# Antibody mutations against a YlxR family protein

The target is a YlxR family protein from Thermodesulfobacteriota: MRNPARSSREKQMVRTCVGCGGKFTKSELIRYVWCDSGPVPDPAQRALGRGAYCCKQKKCSDRFLKKRKIWRRVFRLSSDL

Starting antibody Fv, numbered sequentially along each chain: VH: QVQLVQSGAEVKKPGSSVKVSCKASGGSSSSRTISWVRQAPGQGLEWMGWIHIRRGLPNYAQKFQGRVIITADESSNTAYMELNSLKSEDTAVYYCAKEGKVKEKKGGKEEKFEKMIWGQGTMVTVSS VL: DIVLTQTPLSLPVSLGDQASISCRSSQSLLEDFYGDNFHWYLQKPGQSPKLLIYKISKRASGVPDRFSGSGSGTDFTLKISRVEAEDLGVYFCSQKQLFMRYTFGAGTKLELK

Co-folded model of the target and the binder:
């Protein structure tokens, strides 16, 4: 039971932080969803739609939340607003 | 165009609760977020919070955190605002509002932004 | 949350006067997102607010050039070069923050002396 390989279930819970690019489990991250004109936190991680994940470090959240150019790419925004 | 129709006026006693509804209808709507804003007689506009109708995800102004509950029913495209522990200073017109997309042309250049589209308002009077 | 503080709350004028209304933000709005979401509205009696100036300084369609908006950082100003009777009413600054959180100034009532 001490095998070094992680289970596929554990890998499915891993996401990339949009602020630093590091890989974390979902419990280590804040999920954001797109709501009309900006990202909004989804603390339960159950809101419908595409999510973006950011680690809980203020540096990462500040980098993500203060740069609107990143939002278009991260949320795959293609609609003409 | 999009229309926001609110429930009727209410008279309430101090300490009670009020629940105001806001149904969005008409037009092609791209916005799914409904905000609640109140205006006491002779006073300014005070944002209370919003909800995303499809996601059911609310967001509250700090002043109203703990007193307001904003909910939605996606099937009827209706948002609700419930304000608890009413006091006389809660006497106000309560508006729902949503973002409407606007395109403006300035010297041949198109600018896009959002402005608020308002419901008709619901007067809530809190008196003993 | 960002707080917007308007001054004055009441501004009595004579027709033809210049008018100046101030809005101060509790946090800097220097980042493009915040400035792009700072607007001025005019509310006339019995009417819903109507957009006047968007993105700090840009006049909405149909707004005369006697209206101008300016400012950056924490200090914003709406000016009317020559007040006309149709300009009377209550002026609000507004701001949309992250997470679509809105705030409004308390309003400035422009009224005749």
């Amino acid at each position: 039971m001490r095998n070094p390989a992680r289970s596929s279930r554990e890998k499915q819970m891993v996401r990339t932080c949009v602020g630093c690019g590091g890989k974390f489990t979902k419990s280590e991250l804040i999920r954001y969803v797109w709501c009309d004109s900006g990202p909004v936190p989804d603390p339960a991680q159950r809101a419908l739609g595409r999510g973006a994940y950011c680690c809980k470090q203020k540096k990462c959240s500040d980098r993500f939340l203060k740069k609107r150019k990143i939002w278009r790419r991260v949320f795959r925004l293609s609609s003409d607003l | 165009q999009v229309q926001l129709v609110q429930s009727g006026a209410e008279v309430k006693k101090p300490g009670s609760s009020v629940k105001v509804s806001c149904k969005a209808s008409g037009g092609s709507s791209s916005s799914r977020t409904i905000s609640w804003v109140r205006q006491a007689p002779g006073q300014g506009l005070e944002w209370m919070g919003w909800i995303h109708i499809r996601r059911g995800l609310p967001n509250y102004a700090q002043k109203f955190q703990g007193r307001v509950i904003i909910t939605a029913d996606e099937s009827s495209n209706t948002a609700y605002m419930e304000l608890n522990s009413l006091k006389s200073e809660d006497t106000a017109v309560y508006y729902c509002a949503k973002e409407g997309k606007v395109k403006e042309k300035k010297g041949g250049k198109e600018e896009k932004f959002e402005k608020m589209i308002w419901g008709q308002g619901t007067m809530v009077t809190v008196s003993s | 949350d960002i707080v917007l503080t308007q001054t004055p709350l009441s501004l009595p004028v004579s027709l033809g006067d210049q008018a100046s209304i101030s809005c101060r933000s509790s946090q800097s709005l220097l980042e493009d997102f915040y400035g792009d979401n700072f607007h001025w509205y005019l509310q006339k009696p019995g009417q819903s607010p109507k957009l006047l100036i968007y993105k700090i300084s840009k006049r909405a369609s149909g707004v005369p050039d006697r209206f101008s908006g300016s400012g950056s950082g924490t200090d914003f100003t709406l000016k009317i070069s020559r007040v006309e009777a149709e300009d009377l009413g209550v002026y609000f600054c507004s701001q949309k923050q992250l997470f679509m959180r809105y705030t409004f100034g308390a309003g400035t009532k422009l009224e005749l002396k």

All structures and binding outcomes here are predicted, not measured.

## Heavy Leu57Ile, light Phe99Tyr

Q: How do heavy Leu57Ile (CDR-H2) and light Phe99Tyr (CDR-L3) compare with the start?

A: No real change is predicted, so the start remains the running best. Ile57 gives up leucine's contact with target Val40 and just brushes Ala47. Tyr99 preserves the aromatic ring and its packing against target Tyr32, Val40, Pro41 and Leu65.

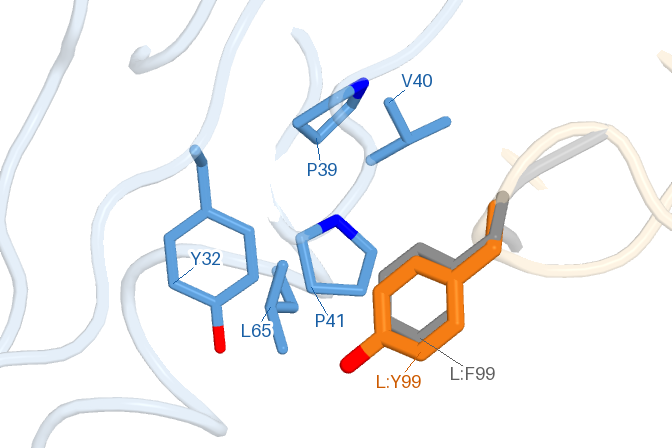
Light Phe99Tyr with target Tyr32, Val40, Pro41 and Leu65; close-ups show old side chains gray, new ones orange and target residues blue. Each close-up shows one of several predicted models, with close polar atoms joined by dashes; the text goes by what most predictions agree on, which may be fewer bonds.

## Heavy Ser31Tyr, light Gly35Arg

Q: What do heavy Ser31Tyr (CDR-H1) and light Gly35Arg (CDR-L1) do?

A: They bring a predicted gain and become the running best. Tyr31 replaces serine's hydrogen bond to target Asp36 with packing, while light position 35 makes no lasting contact either way. The broader ring may help, but neither mutation is tested alone.

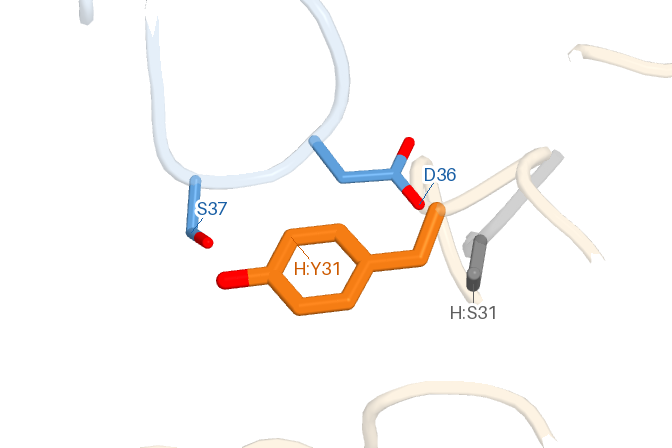
Heavy Ser31Tyr beside target Asp36 and Ser37.

## Light Phe33Ile, light Leu98Asp

Q: How does light Phe33Ile (CDR-L1) fare with light Leu98Asp (CDR-L3)?

A: The predicted loss is large, and both are dropped. Ile33 keeps target Trp71 but trades Arg68 for Lys66. Unlike leucine, Asp98 misses Trp71 and only grazes Leu65. A carboxylate probably suits this hydrophobic patch poorly, though losing the ring at 33 may contribute.

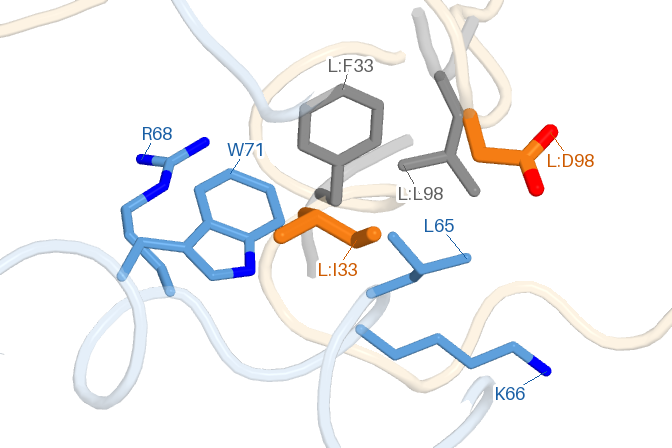
Light Phe33Ile and Leu98Asp with target Leu65, Lys66, Arg68 and Trp71.

## Heavy Pro58Thr

Q: What follows from heavy Pro58Thr in CDR-H2?

A: A predicted gain makes this the running best. Neither residue steadily touches the target, and heavy Tyr31 and Arg32 lose their contacts with target Asp36, so contacts do not explain it. Removing proline might relax the loop.

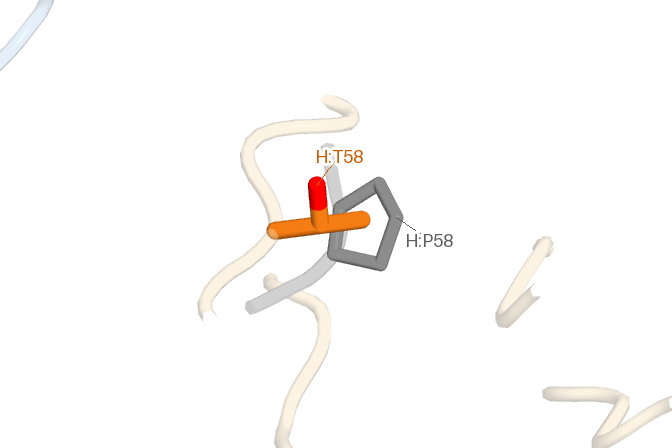
Heavy Pro58Thr, with no target residue close enough to draw.

## Heavy Arg55Lys, light Lys96Met

Q: Do heavy Arg55Lys (CDR-H2) and light Lys96Met (CDR-L3) matter?

A: The prediction holds level, and neither is kept. Lys55 retains the hydrogen bond to target Leu48's backbone, loses that to Trp34, and leans on Cys35 instead of Val33 and Ala47. Met96 rests against target Ser37, where lysine made a hydrogen bond.

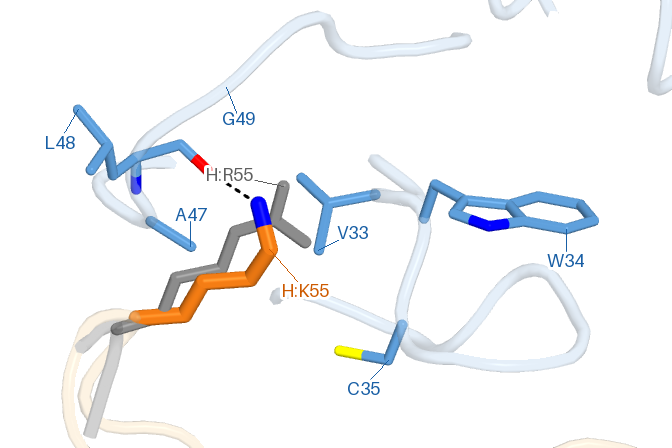
Heavy Arg55Lys near target Val33, Trp34, Cys35, Ala47 and Leu48.

## Light Asp36Asn

Q: What does light Asp36Asn in CDR-L1 change?

A: Predicted binding is about the same, so the running best stands. Neutral asparagine loses the salt bridge and packing with target Arg68, while light Phe33 and Tyr34 pick up target Lys66. The bridge appears dispensable.

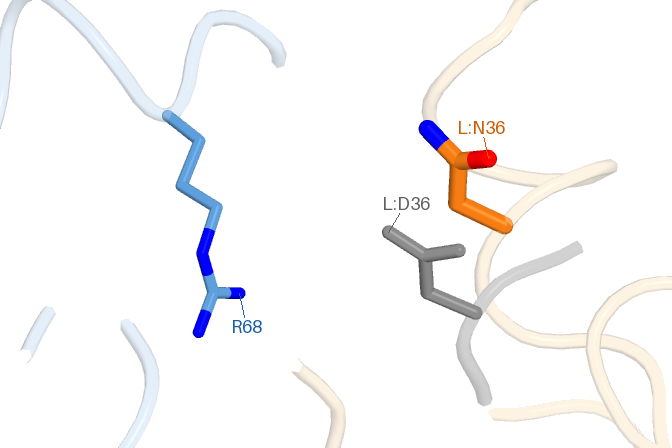
Light Asp36Asn and target Arg68.

## Light Lys96Gly, light Phe99Tyr

Q: What happens with light Lys96Gly and Phe99Tyr, both in CDR-L3?

A: This mutant suffers a large predicted loss and is discarded. Gly96 loses the hydrogen bond to target Ser37, Tyr99 lacks phenylalanine's contact with Val40, and light Leu98 leaves target Trp71. Since Tyr99 and Met96 were each tolerated in other pairs, glycine is the likelier cause, perhaps by loosening the loop.

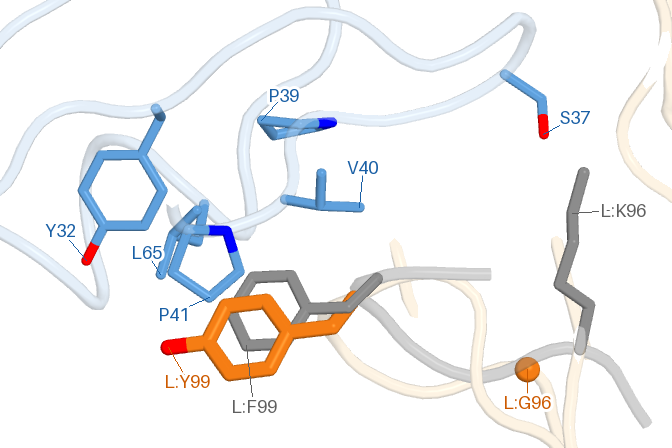
Light Lys96Gly and Phe99Tyr with target Tyr32, Ser37, Val40, Pro41 and Leu65.

## Heavy Arg54Ser, light Leu98Gly

Q: Where do heavy Arg54Ser (CDR-H2) and light Leu98Gly (CDR-L3) lead?

A: To a predicted loss, so neither carries forward. Ser54 gives up a faint contact with target Leu48. Gly98 abandons target Trp71 and merely skims Lys66, and the antibody shifts position. Leucine's missing hydrophobic bulk plausibly matters more.

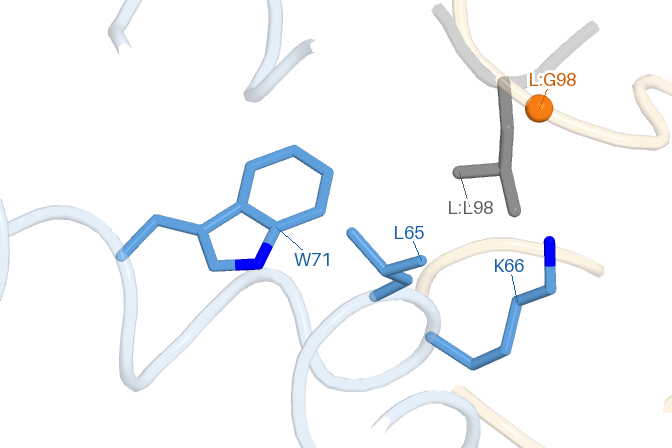
Light Leu98Gly near target Leu65, Lys66 and Trp71.

## Heavy Arg55Lys, light Met100Leu

Q: How does heavy Arg55Lys fare with light Met100Leu (CDR-L3)?

A: The pair yields a predicted gain and becomes the running best. Lys55 again meets target Cys35 and the Leu48 backbone. Methionine pressed against target Cys35 and Asp36, whereas Leu100 lightly brushes Cys35 through Gly38, plus Val40. Heavy Tyr31 and Arg32 regain target Asp36. Leucine may fit this loop better, but it is never tested alone.

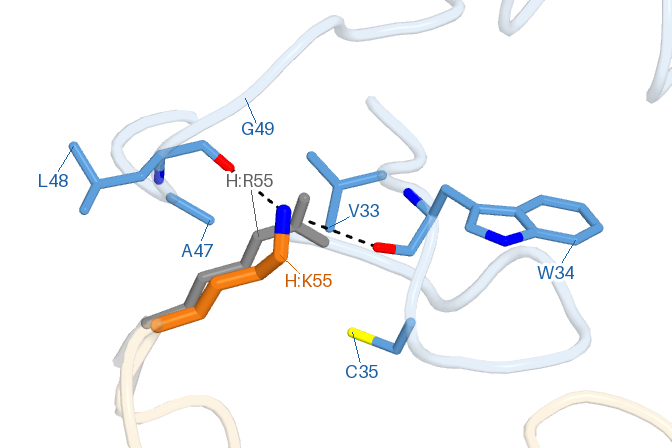
Heavy Arg55Lys beside target Trp34, Cys35 and Leu48.

## Heavy Lys101Arg

Q: What comes of heavy Lys101Arg in CDR-H3?

A: Neither gain nor loss is predicted, and lysine stays. The charge is conserved, and neither side chain steadily engages the target.

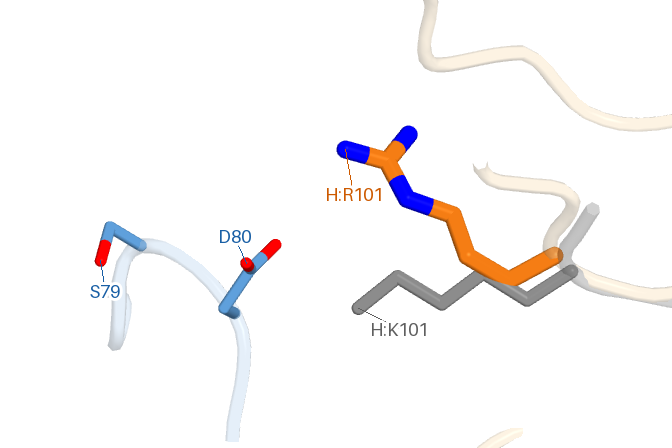
Heavy Lys101Arg near target Ser79 and Asp80.

## Heavy Glu99Leu, heavy Lys101Arg

Q: What if heavy Glu99Leu, also in CDR-H3, accompanies Lys101Arg?

A: The predicted result is a tie, leaving the running best in place. Leu99 removes a negative charge near target Asp36 but also a hydrogen bond to Ser37, effects that may cancel. Heavy Glu114 now hydrogen-bonds to target Ser37, and Arg101 grazes target Leu81.

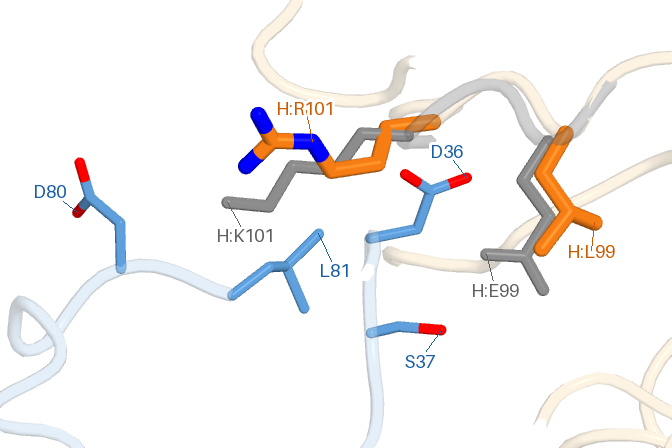
Heavy Glu99Leu and Lys101Arg with target Asp36, Ser37, Asp80 and Leu81.

## Light Phe33Tyr, light Leu100Trp

Q: What is the effect of light Phe33Tyr with Leu100Trp?

A: A large predicted loss rules the pair out. Tyr33 keeps phenylalanine's contacts with target Arg68 and Trp71. Trp100 presses against target Cys35, Asp36 and Ser37, which leucine only brushed. The bulky indole may crowd this loop, although the new hydroxyl at 33 could share the blame.

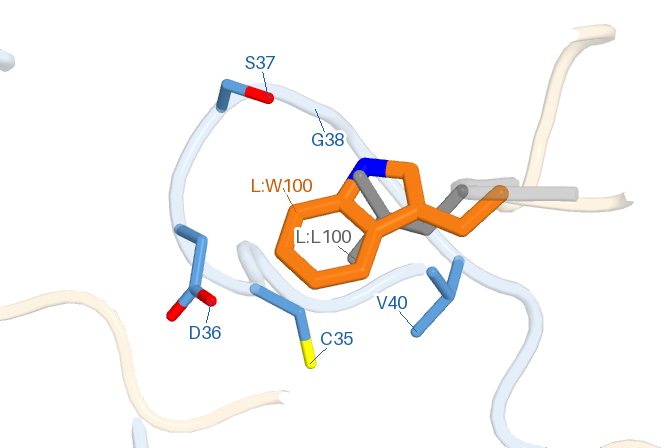
Light Leu100Trp with target Cys35, Asp36, Ser37, Gly38 and Val40.

## Heavy Glu114Asp

Q: Does heavy Glu114Asp in CDR-H3 make a difference?

A: Little changes in the prediction, and glutamate stays. The shorter aspartate only just reaches target Ser37, suggesting that glutamate's closer packing adds little.

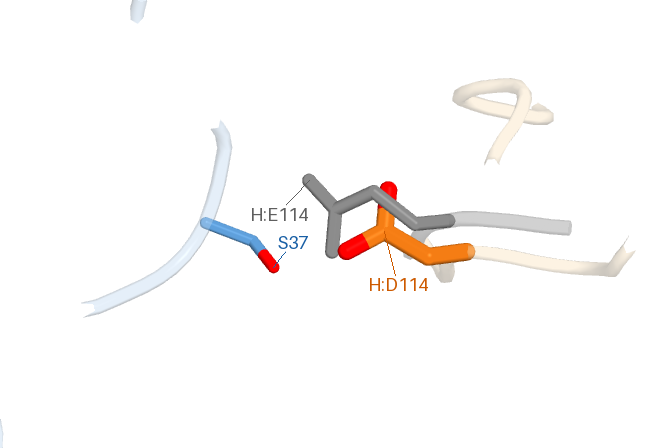
Heavy Glu114Asp beside target Ser37.

## Light Leu98Tyr, light Phe99Leu

Q: How do light Leu98Tyr and Phe99Leu fare together?

A: They produce a predicted loss and are set aside. Tyr98 keeps target Leu65 and Trp71 and adds Lys66. Leu99 holds target Tyr32, Pro41 and Leu65 but misses Val40. The ring seems better placed at 99 than at 98, though either mutation could be responsible.

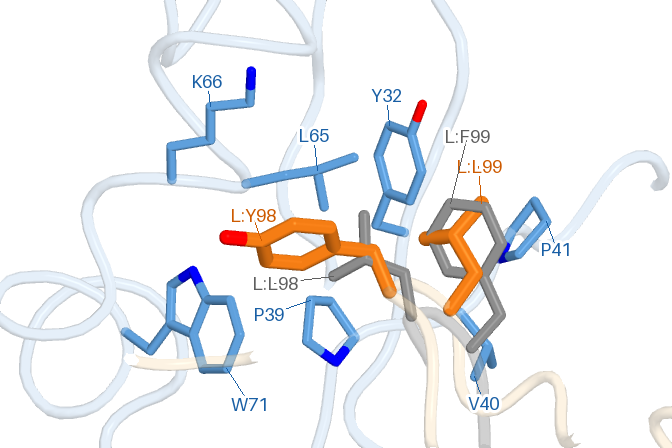
Light Leu98Tyr and Phe99Leu with target Tyr32, Val40, Leu65, Lys66 and Trp71.

## Light Leu30Asp

Q: What does light Leu30Asp in CDR-L1 do?

A: It leaves predicted binding essentially unchanged and is not kept. Neither residue makes a lasting target contact, although neighboring light Glu31 stops packing against target Lys66.

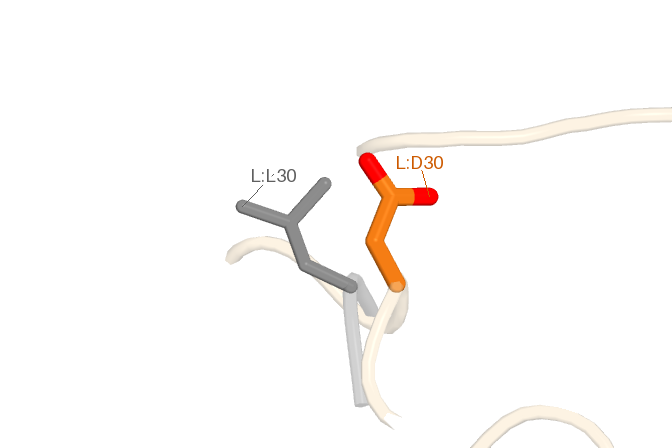
Light Leu30Asp, with no target residue near enough to show.

## Heavy Val102Gly

Q: What results from heavy Val102Gly in CDR-H3?

A: The prediction is flat, so the running best stands. Valine has no stable target contact to lose, and glycine adds none.

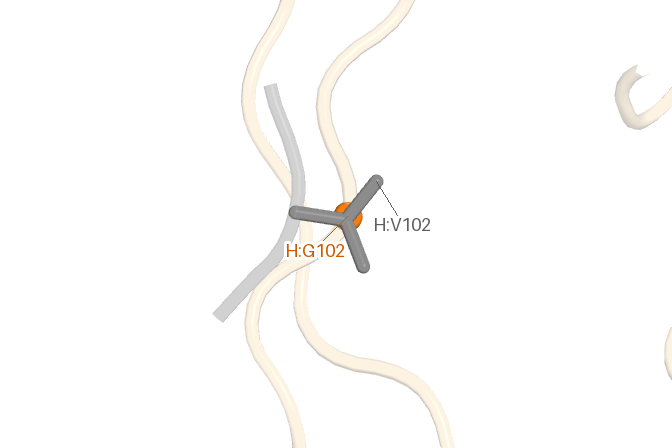
Heavy Val102Gly, with no target residue within drawing range.

## The overall best design

The best design carries heavy Ser31Tyr, Arg55Lys and Pro58Thr with light Gly35Arg and Met100Leu. It shows a large predicted gain over the start, with a confidently modelled interface.

Its sequence: VH: QVQLVQSGAEVKKPGSSVKVSCKASGGSSSYRTISWVRQAPGQGLEWMGWIHIRKGLTNYAQKFQGRVIITADESSNTAYMELNSLKSEDTAVYYCAKEGKVKEKKGGKEEKFEKMIWGQGTMVTVSS VL: DIVLTQTPLSLPVSLGDQASISCRSSQSLLEDFYRDNFHWYLQKPGQSPKLLIYKISKRASGVPDRFSGSGSGTDFTLKISRVEAEDLGVYFCSQKQLFLRYTFGAGTKLELK

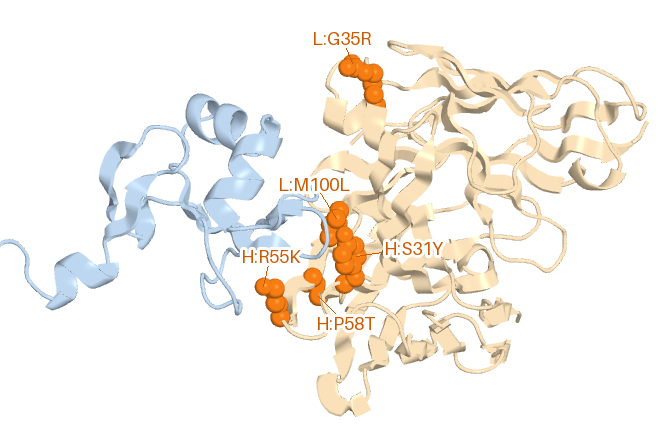
The final complex, with the target pale blue, the binder pale orange and side chains that differ from the start as orange spheres.

## What this target wants

The predictions favor hydrophobic cover from the light chain: Phe33 against target Arg68 and Trp71, Leu98 against Leu65 and Trp71, and an aromatic ring at 99 against Tyr32, Val40, Pro41 and Leu65.

Around target Cys35 to Ser37, they favor hydrogen bonds from heavy Thr33 and the Arg32 backbone, packing from heavy Tyr31, a long side chain at light 96 and a medium-sized hydrophobic one at light 100. Heavy Lys55 bonds to target Leu48's backbone, and heavy Thr58 helps without direct contact.

Heavy Lys112 pairs with target Asp80 and light Glu31 with target Lys66, but neither is mutated, and light Asp36's salt bridge appears optional.

The substitutions to avoid, all inferred from paired mutations, are glycine at light 96, aspartate or glycine at light 98, tryptophan at light 100, and moving the ring from light 99 to 98.